Student: What is the target, and where does the binder sit on it?

Tutor: It is a DUF2240 family protein from Methanolobus, possibly just one domain. The site combines helices and loops, with hydrophobic side chains flanked by charged ones. Every structure and outcome here is a prediction, with no binding measurements behind it.

Student: The target sequence is: MDELMLVAATPFKRNNKKSLSIKDFEFVLSFDMKWMAPDAASKIRDKAIGAHLLKFEGAELIPAFDISKIEIPHGFKPSGSLFQERSIIEDIIAMIVASCGKNTKDTIVMINKKQEELGDLVDIEVAGLLVAREIGCNIDSIYDRVFDKVFRTGEKST

The starting binder, a nanobody numbered sequentially along its chain, is: QVQLVESGGGLVQAGGSLRLSCAASGSTFGIAMVGWYRQAPGKQRDFLAVIINNSGTFYADSVKGRFTISRDNAKNTAYLQMNSLKVEDTAVYYCAARFIGLSGQGYWGQGTQVTVSS

Structure prediction before any mutation:
């Protein structure tokens, strides 16, 4: 179940309504659920519209999917990744800089060179992990995010 | 066409060892990278280890020192050697792979059950 889909369904299910004003949609996410600040709720609304999960009907928002089939897990809260505006590669660079005292420019150069050496067989994020390994920089906390992205893109069961 | 098949799972006592295999078929290209994951009931799928063709290995902290990932390019197969097994290692273990020439696409096996009894 897509996390963004769960978040987008919540205002409609909580209010037991098929359409909501922009204000009411954002109010549920920010003040009722206390999941996010109001400006973040606006960004989530825009993400959901761009992902074709919400659409406008006149001045109101409606779901573009059947919310009656959505079951929101007990204790569900949006993860920090839903709100993340910085890409995984940008986080890797920032972690290397912070952890090892390298500057951003040199870090980018090393990562790009590493990816080129591998003949583009690996994603840029994996090249970043390999650079961190070579220079003795501990960024182990990001491994699961990197490899989840690598293996889940276009995911197919065999 | 591409298929990943895990094997080697089963029941083992705590402190024991198992070797899982992930055999790839249906591709004329070698494995670019292989990862192992596991999922215990009611939990999210957890990253364990990855081996990258010519560049090395990465391990999750929870298994570092106990698990070893390796590969046999001639057999298009990857392995996970699991030593010093604990009850908390009980899960369904999945392999995932990226193949040379099939970039942008991750492939997953069906999983193999590992049960560690005390």
């Amino acid at each position: 179940m897509d996390e963004l889909m769960l978040v987008a369904a919540t205002p409609f299910k909580r209010n037991n309504k098929k359409s909501l004003s922009i204000k009411d949609f954002e109010f549920v996410l920010s003040f009722d659920m206390k999941w996010m600040a109001p400006d973040a709720a606006s960004k989530i609304r825009d993400k959901a519209i761009g992902a074709h999960l919400l659409k406008f009907e006149g001045a109101e928002l409606i779901p573009a999917f059947d919310i009656s089939k959505i079951e929101i897990p007990h204790g569900f809260k949006p993860s920090g990744s839903l709100f993340q505006e910085r890409s995984i590669i940008e986080d890797i660079i920032a972690m290397i800089v912070a952890s090892c005292g390298k500057n951003t420019k040199d870090t980018i150069v090393m990562i790009n060179k590493k990816q080129e050496e591998l003949g583009d067989l690996v994603d840029i994020e994996v090249a970043g992990l390999l650079v961190a390994r070579e220079i003795g920089c501990n960024i182990d906390s990001i491994y699961d995010r990197v490899f989840d992205k690598v293996f889940r893109t276009g995911e197919k069961s065999t | 066409q591409v298929q990943l098949v895990e094997s080697g799972g089963g029941l083992v006592q705590a402190g024991g060892s198992l070797r899982l295999s992930c055999a790839a078929s249906g591709s004329t290209f070698g494995i670019a990278m292989v990862g192992w994951y596991r999922q215990a009931p009611g939990k999210q799928r957890d990253f364990l280890a990855v081996i990258i063709n010519n560049s090395g290995t990465f391990y999750a902290d929870s298994v570092k020192g106990r698990f070893t990932i390796s590969r046999d390019n001639a057999k298009n197969t990857a392995y996970l050697q699991m030593n010093s097994l604990k009850v908390e290692d009980t899960a369904v273990y999945y392999c995932a792979a990226r193949f040379i020439g099939l970039s942008g696409q991750g492939y997953w096996g069906q999983g193999t059950q590992v049960t560690v009894s005390s």

In the binder's CDR3, Gly106 forms a backbone hydrogen bond with target Thr153. Would alanine in place of Gly106 mature affinity?

Tutor: Yes, predicted affinity improves, and this mutant becomes the running best. Ala106 rests against target Phe151 instead of bonding to Thr153. Its methyl group probably fills a little space beside the ring.

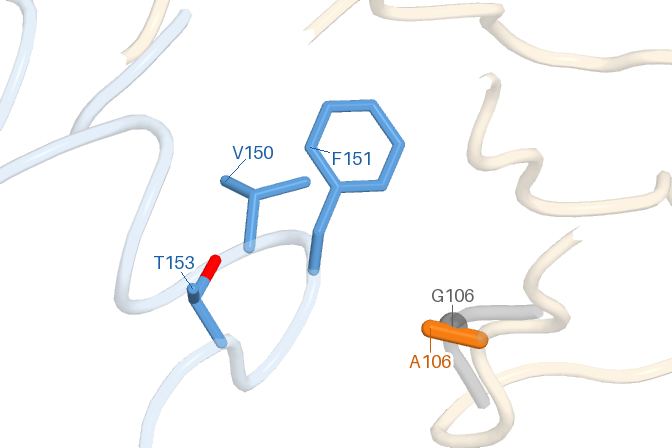
Alanine in place of Gly106 near target Val150, Phe151 and Thr153, with the old residue gray, the new one orange and the target's residues blue. Only one of the repeated predictions is pictured each time, with dashes for its possible hydrogen bonds; the text counts only contacts that most of the models share.

Student: In CDR2, Ser55 grazes target Leu118 and Leu130, while Phe58 lies against Leu129, Leu130, Arg133, Tyr143 and Phe147. With proline in place of Ser55 and glutamate in place of Phe58, do we lose affinity?

Tutor: Yes, predicted affinity falls sharply, and the binder has no reliable placement. Swapping a ring for a charge on that largely hydrophobic patch is probably costly, though proline could also distort the loop.

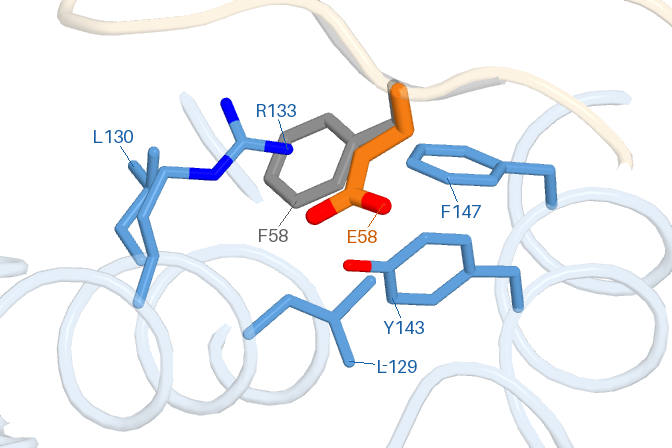
Glutamate in place of Phe58, overlaid on the earlier pose, with target Leu129, Leu130, Arg133, Tyr143 and Phe147.

Student: Ala32 in CDR1 brushes target Leu121, and Val50 in CDR2 contacts target Phe147 and Phe151. Given methionine in place of Ala32 and leucine in place of Val50, which way would binding move?

Tutor: Downward, by prediction. Met32 meets Leu121, Leu50 keeps both rings, and binder Ile52 gains target Leu130. But binder Tyr37 loses a hydrogen bond to Asp148, and binder Phe47 and Ile100 lose Asp144 and Leu121, respectively. The added bulk may shift the fit.

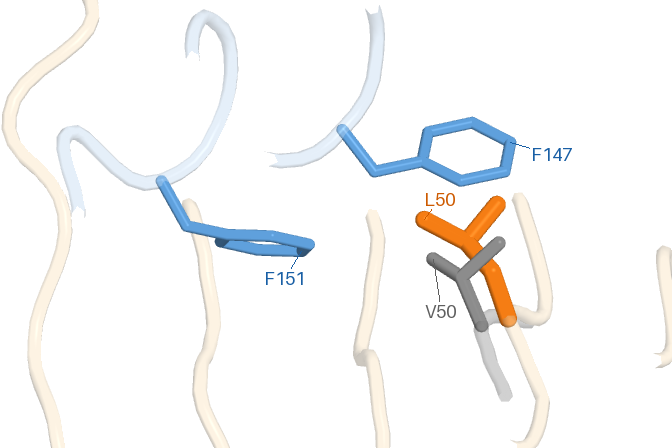
Leucine in place of Val50, with target Phe147 and Phe151.

Student: Met33 in CDR1 touches target Val122, Val150 and Phe151. In the running best, the backbone of CDR3's Gly104 hydrogen-bonds to target Arg152. Do leucine in place of Met33 and lysine in place of Gly104 reduce affinity?

Tutor: No, predicted affinity seems steady, and the running best stays. Leu33 keeps Val150 and Phe151, Lys104 finds no lasting partner, and binder Arg45 nears the like-charged target Lys156. The lost Val122 and Arg152 contacts appear to matter little.

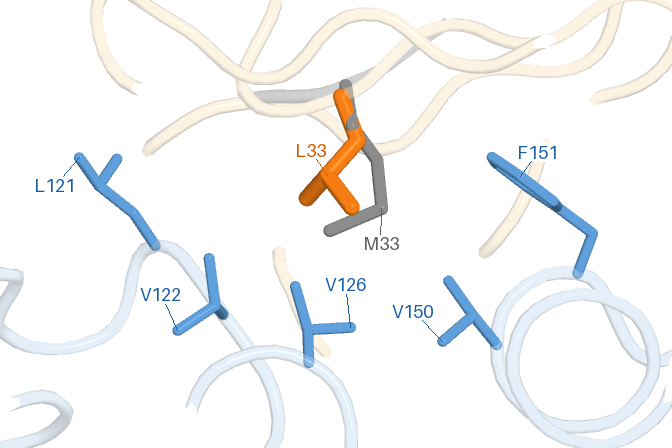
Leucine in place of Met33, with target Leu121, Val122, Val126, Val150 and Phe151.

Student: Asn53 in CDR2 has no consistent target contact. What is the verdict on phenylalanine in place of Asn53: tighter, looser or the same?

Tutor: Looser, as modelled. The ring reaches target Leu121, yet the design suffers, which the contacts do not explain.

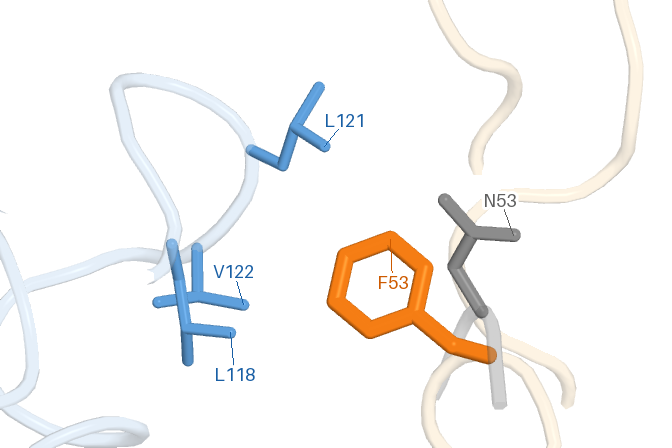
Phenylalanine in place of Asn53, with target Leu118, Leu121 and Val122.

Student: Binder Val50 and Ala106 both touch target Phe151, and Val50 also touches Phe147. Would isoleucine in place of Val50 and leucine in place of Ala106 compromise the hold?

Tutor: Yes, severely, in the prediction. No dependable binding arrangement emerges. Both mutations add volume beside Phe151, so crowding is plausible, though either could be responsible.

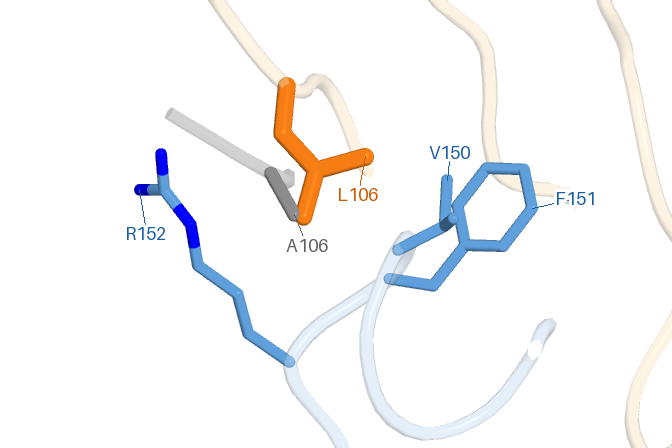
Leucine in place of Ala106, with target Val150, Phe151 and Arg152.

Student: Met33 still touches target Val122, Val150 and Phe151, and CDR2's Ile52 skims target Val122 and Val126. Would leucine in place of each mature affinity?

Tutor: No, computed affinity stays about flat, so neither is carried forward. Leu52 settles against target Val126 and Leu130, while Leu33 again gives up Val122. A gain and a loss may cancel, or both may be minor.

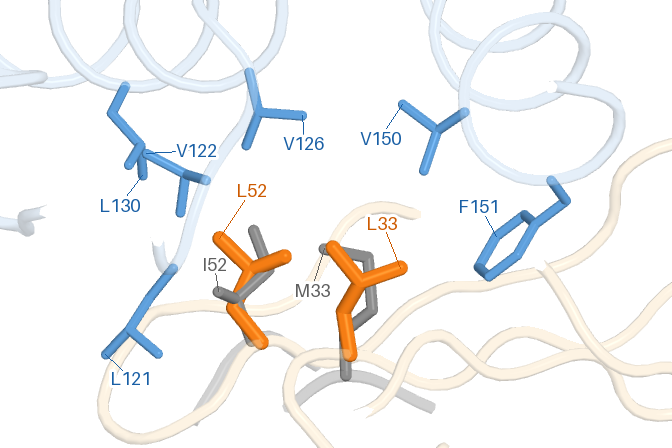
Leucines in place of Met33 and Ile52, with target Leu121, Val122, Val126, Leu130, Val150 and Phe151.

Student: Take serine in place of Val50, which contacts target Phe147 and Phe151, and phenylalanine in place of Gly104, whose backbone bonds to target Arg152. Do we lose affinity?

Tutor: Yes, it is predicted to fall. Ser50 keeps only Phe147, and Phe104 merely grazes Arg152. Binder Ile52 picks up Phe147, but binder Met33 loses Val150. A small polar residue probably covers the two rings poorly, although Phe104 may share the blame.

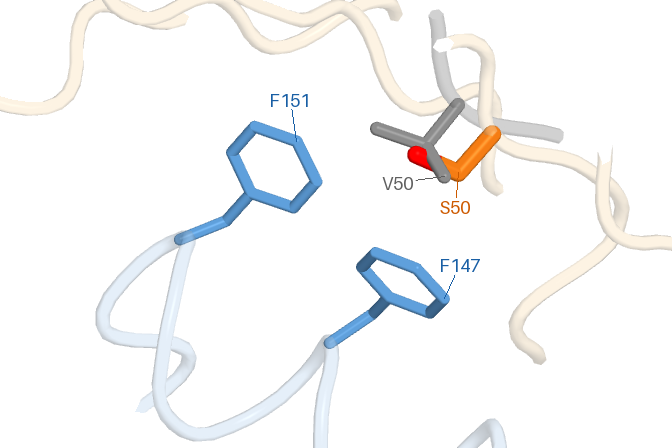
Serine in place of Val50, with target Phe147 and Phe151.

Student: Suppose the running best acquires asparagine in place of Phe58, on the patch around target Leu130 and Tyr143, and arginine in place of Ala106, against target Phe151. Where does binding go?

Tutor: Far downward, most likely, and the predicted placement becomes uncertain. Asparagine probably cannot replace the ring's broad surface, and arginine brings bulk and charge where a methyl sufficed. Their effects cannot be separated.

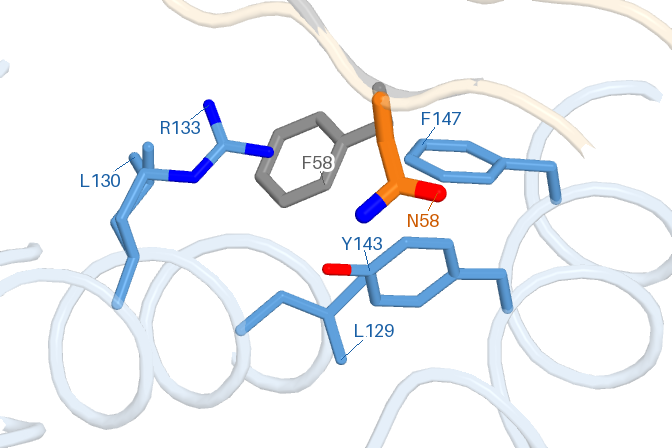
Asparagine in place of Phe58, overlaid on the earlier pose, with target Leu129, Leu130, Arg133, Tyr143 and Phe147.

Student: Gly35 in CDR1 lightly touches target Phe151. Does aspartate in place of Gly35, with isoleucine in place of Phe58 on that same Leu130 patch, reduce affinity?

Tutor: Yes, predicted affinity drops steeply, with no trustworthy pose. Aspartate may bury a charge beside Phe151, and isoleucine, though hydrophobic, lacks a flat ring. Every Phe58 replacement so far has had a companion mutation, so its importance remains an inference.

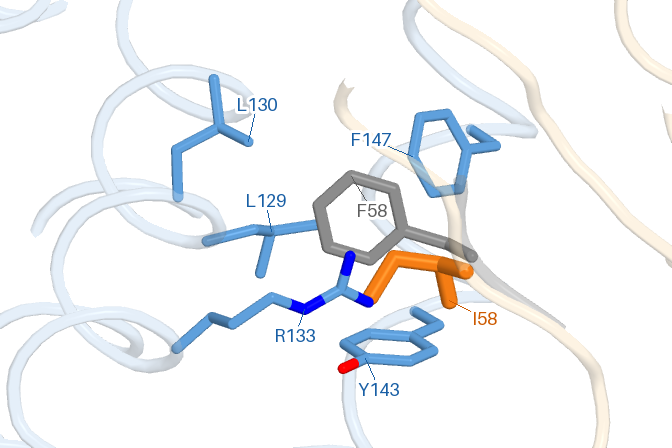
Isoleucine in place of Phe58, overlaid on the earlier pose, with target Leu129, Leu130, Arg133, Tyr143 and Phe147.

Student: Ala32 brushes target Leu121, and Gly104 bonds to target Arg152. With asparagine in place of Ala32 and arginine in place of Gly104, is binding tighter, looser or the same?

Tutor: Tighter, by prediction, and both mutations enter the running best. Asn32 hydrogen-bonds to the Leu121 backbone, and Arg104 forms a salt bridge with target Asp123. Binder Ile52 gains Phe147, while binder Met33, Arg98 and Ile100 lose Val150, Phe151 and Leu121, respectively. The new polar links probably outweigh those losses, though neither can be credited alone. Lysine at 104 made no such bridge, so arginine's reach and shape may matter.

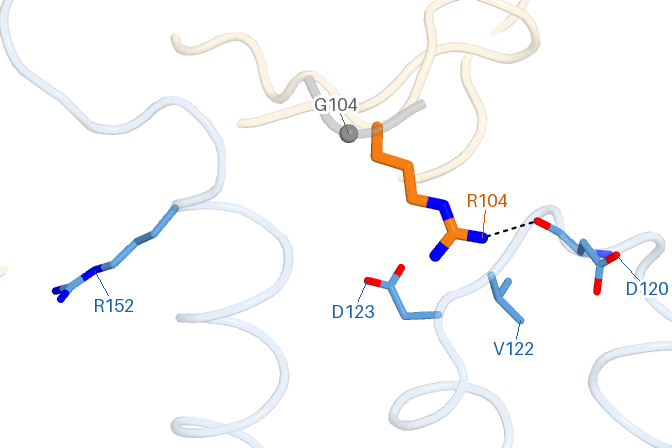
Arginine in place of Gly104, with target Asp120, Val122, Asp123 and Arg152.

Student: Val50 contacts target Phe147 and Phe151, and CDR3's Ala96 also meets Phe151. Would tyrosine in place of Val50 and asparagine in place of Ala96 compromise the hold?

Tutor: Yes, the predicted hold is much weaker, and no convincing pose remains. Tyrosine may be too large here, and asparagine puts a polar group against a hydrophobic ring.

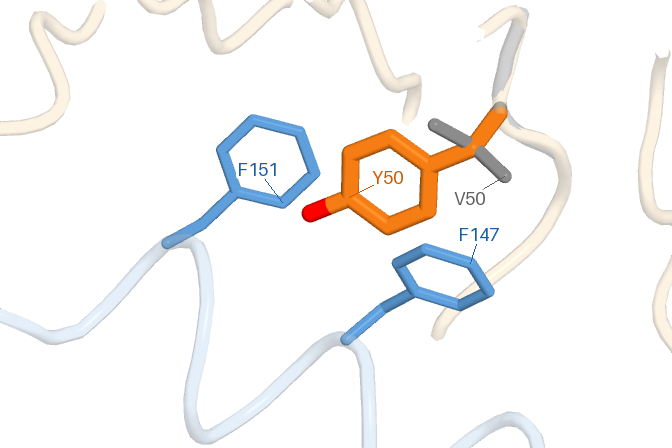
Tyrosine in place of Val50, overlaid on the earlier pose, with target Phe147 and Phe151.

Student: Ile52 now leans on target Phe147. Would leucine in place of Ile52, by itself, mature affinity?

Tutor: Yes, it is predicted to, and this becomes the running best. Leu52 contacts target Val126 and Leu130 instead, probably because its branching suits that helix face. Binder Asn32 adds contact with Leu121, and binder Arg98 regains Phe151 but loses its hydrogen bond to the Val150 backbone. The earlier flat result included Leu33 and lacked Asn32 and Arg104, so context seems to matter.

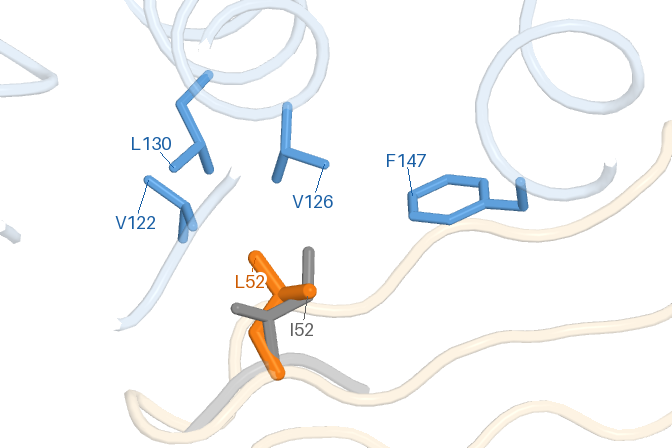
Leucine in place of Ile52, with target Val122, Val126, Leu130 and Phe147.

Student: Asn32 touches target Leu121 and bonds to its backbone, while Arg104 lies against target Asp123 in a salt bridge. With leucine in place of each, do we lose affinity?

Tutor: Yes, computed affinity falls. Leu32 keeps Leu121 but not the hydrogen bond, and Leu104 has no stable contact. Binder Met33 and Arg98 recover their lost links to Val150, apparently too little to replace the two polar interactions.

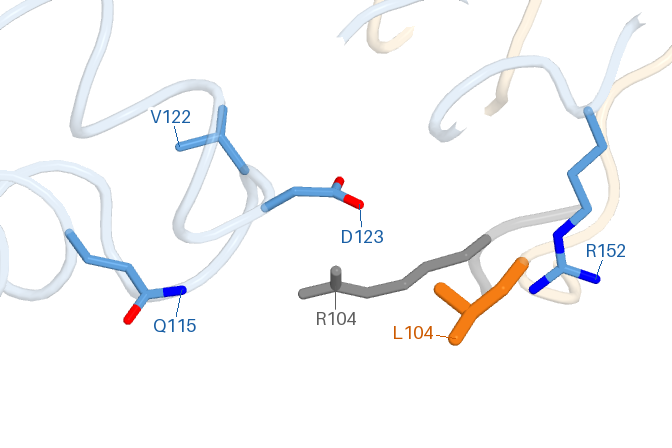
Leucine in place of Arg104, with target Gln115, Val122, Asp123 and Arg152.

Student: Arg98 in CDR3 forms a salt bridge with target Asp123 and rests on Val150 and Phe151. Which way would serine in place of Arg98 move binding?

Tutor: Far downward, by prediction, leaving the binder without a credible placement. This mutation stands alone, so the loss traces to position 98. Serine probably fails to supply both the charge and the long nonpolar stem.

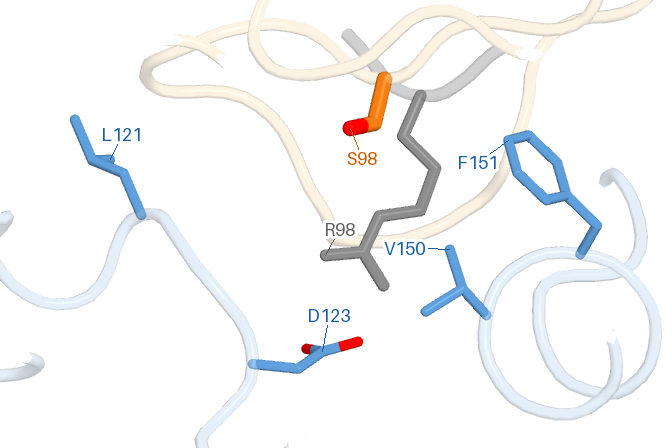
Serine in place of Arg98, with target Leu121, Asp123, Val150 and Phe151.

Student: Which design is best overall?

Tutor: The one carrying Asn32, Leu52, Arg104 and Ala106. It is predicted to bind far better than the start, with a confidently modelled interface. Its sequence is: QVQLVESGGGLVQAGGSLRLSCAASGSTFGINMVGWYRQAPGKQRDFLAVILNNSGTFYADSVKGRFTISRDNAKNTAYLQMNSLKVEDTAVYYCAARFIGLSRQAYWGQGTQVTVSS

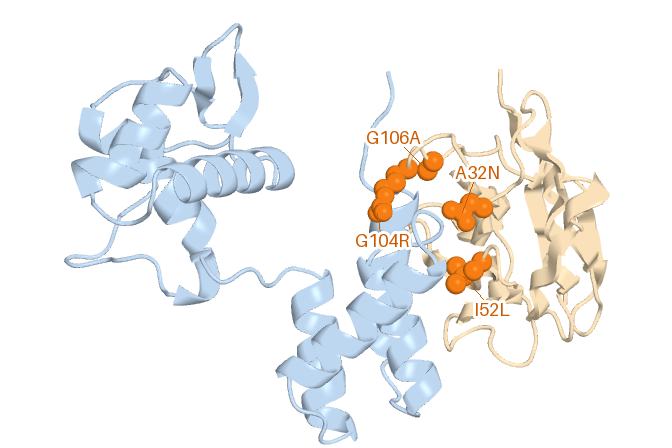
The whole final complex, with the target pale blue, the binder pale orange and side chains that differ from the start as orange spheres.

Student: What does this target want from a binder?

Tutor: The predictions favor a close fit around target Phe147 and Phe151, from compact, nonpolar Val50, Ala96 and Ala106 alongside Met33. Framework Tyr37, Phe47 and Trp108 also contact this area but were never varied. An aromatic ring at binder position 58 and leucine at 52 appear to suit the patch around target Leu130. Target Asp123 pairs with arginines at 98 and 104, with the clearest evidence for 98, and the target's Leu121 backbone offers a hydrogen bond to Asn32.

The predictions disfavor losing Arg98, placing phenylalanine at 53, or swapping Asn32 and Arg104 for leucines. With less certainty, since those mutations came in pairs, they also argue against replacing Phe58 or putting bulk, polarity or charge at binder positions 35, 50, 96 and 106.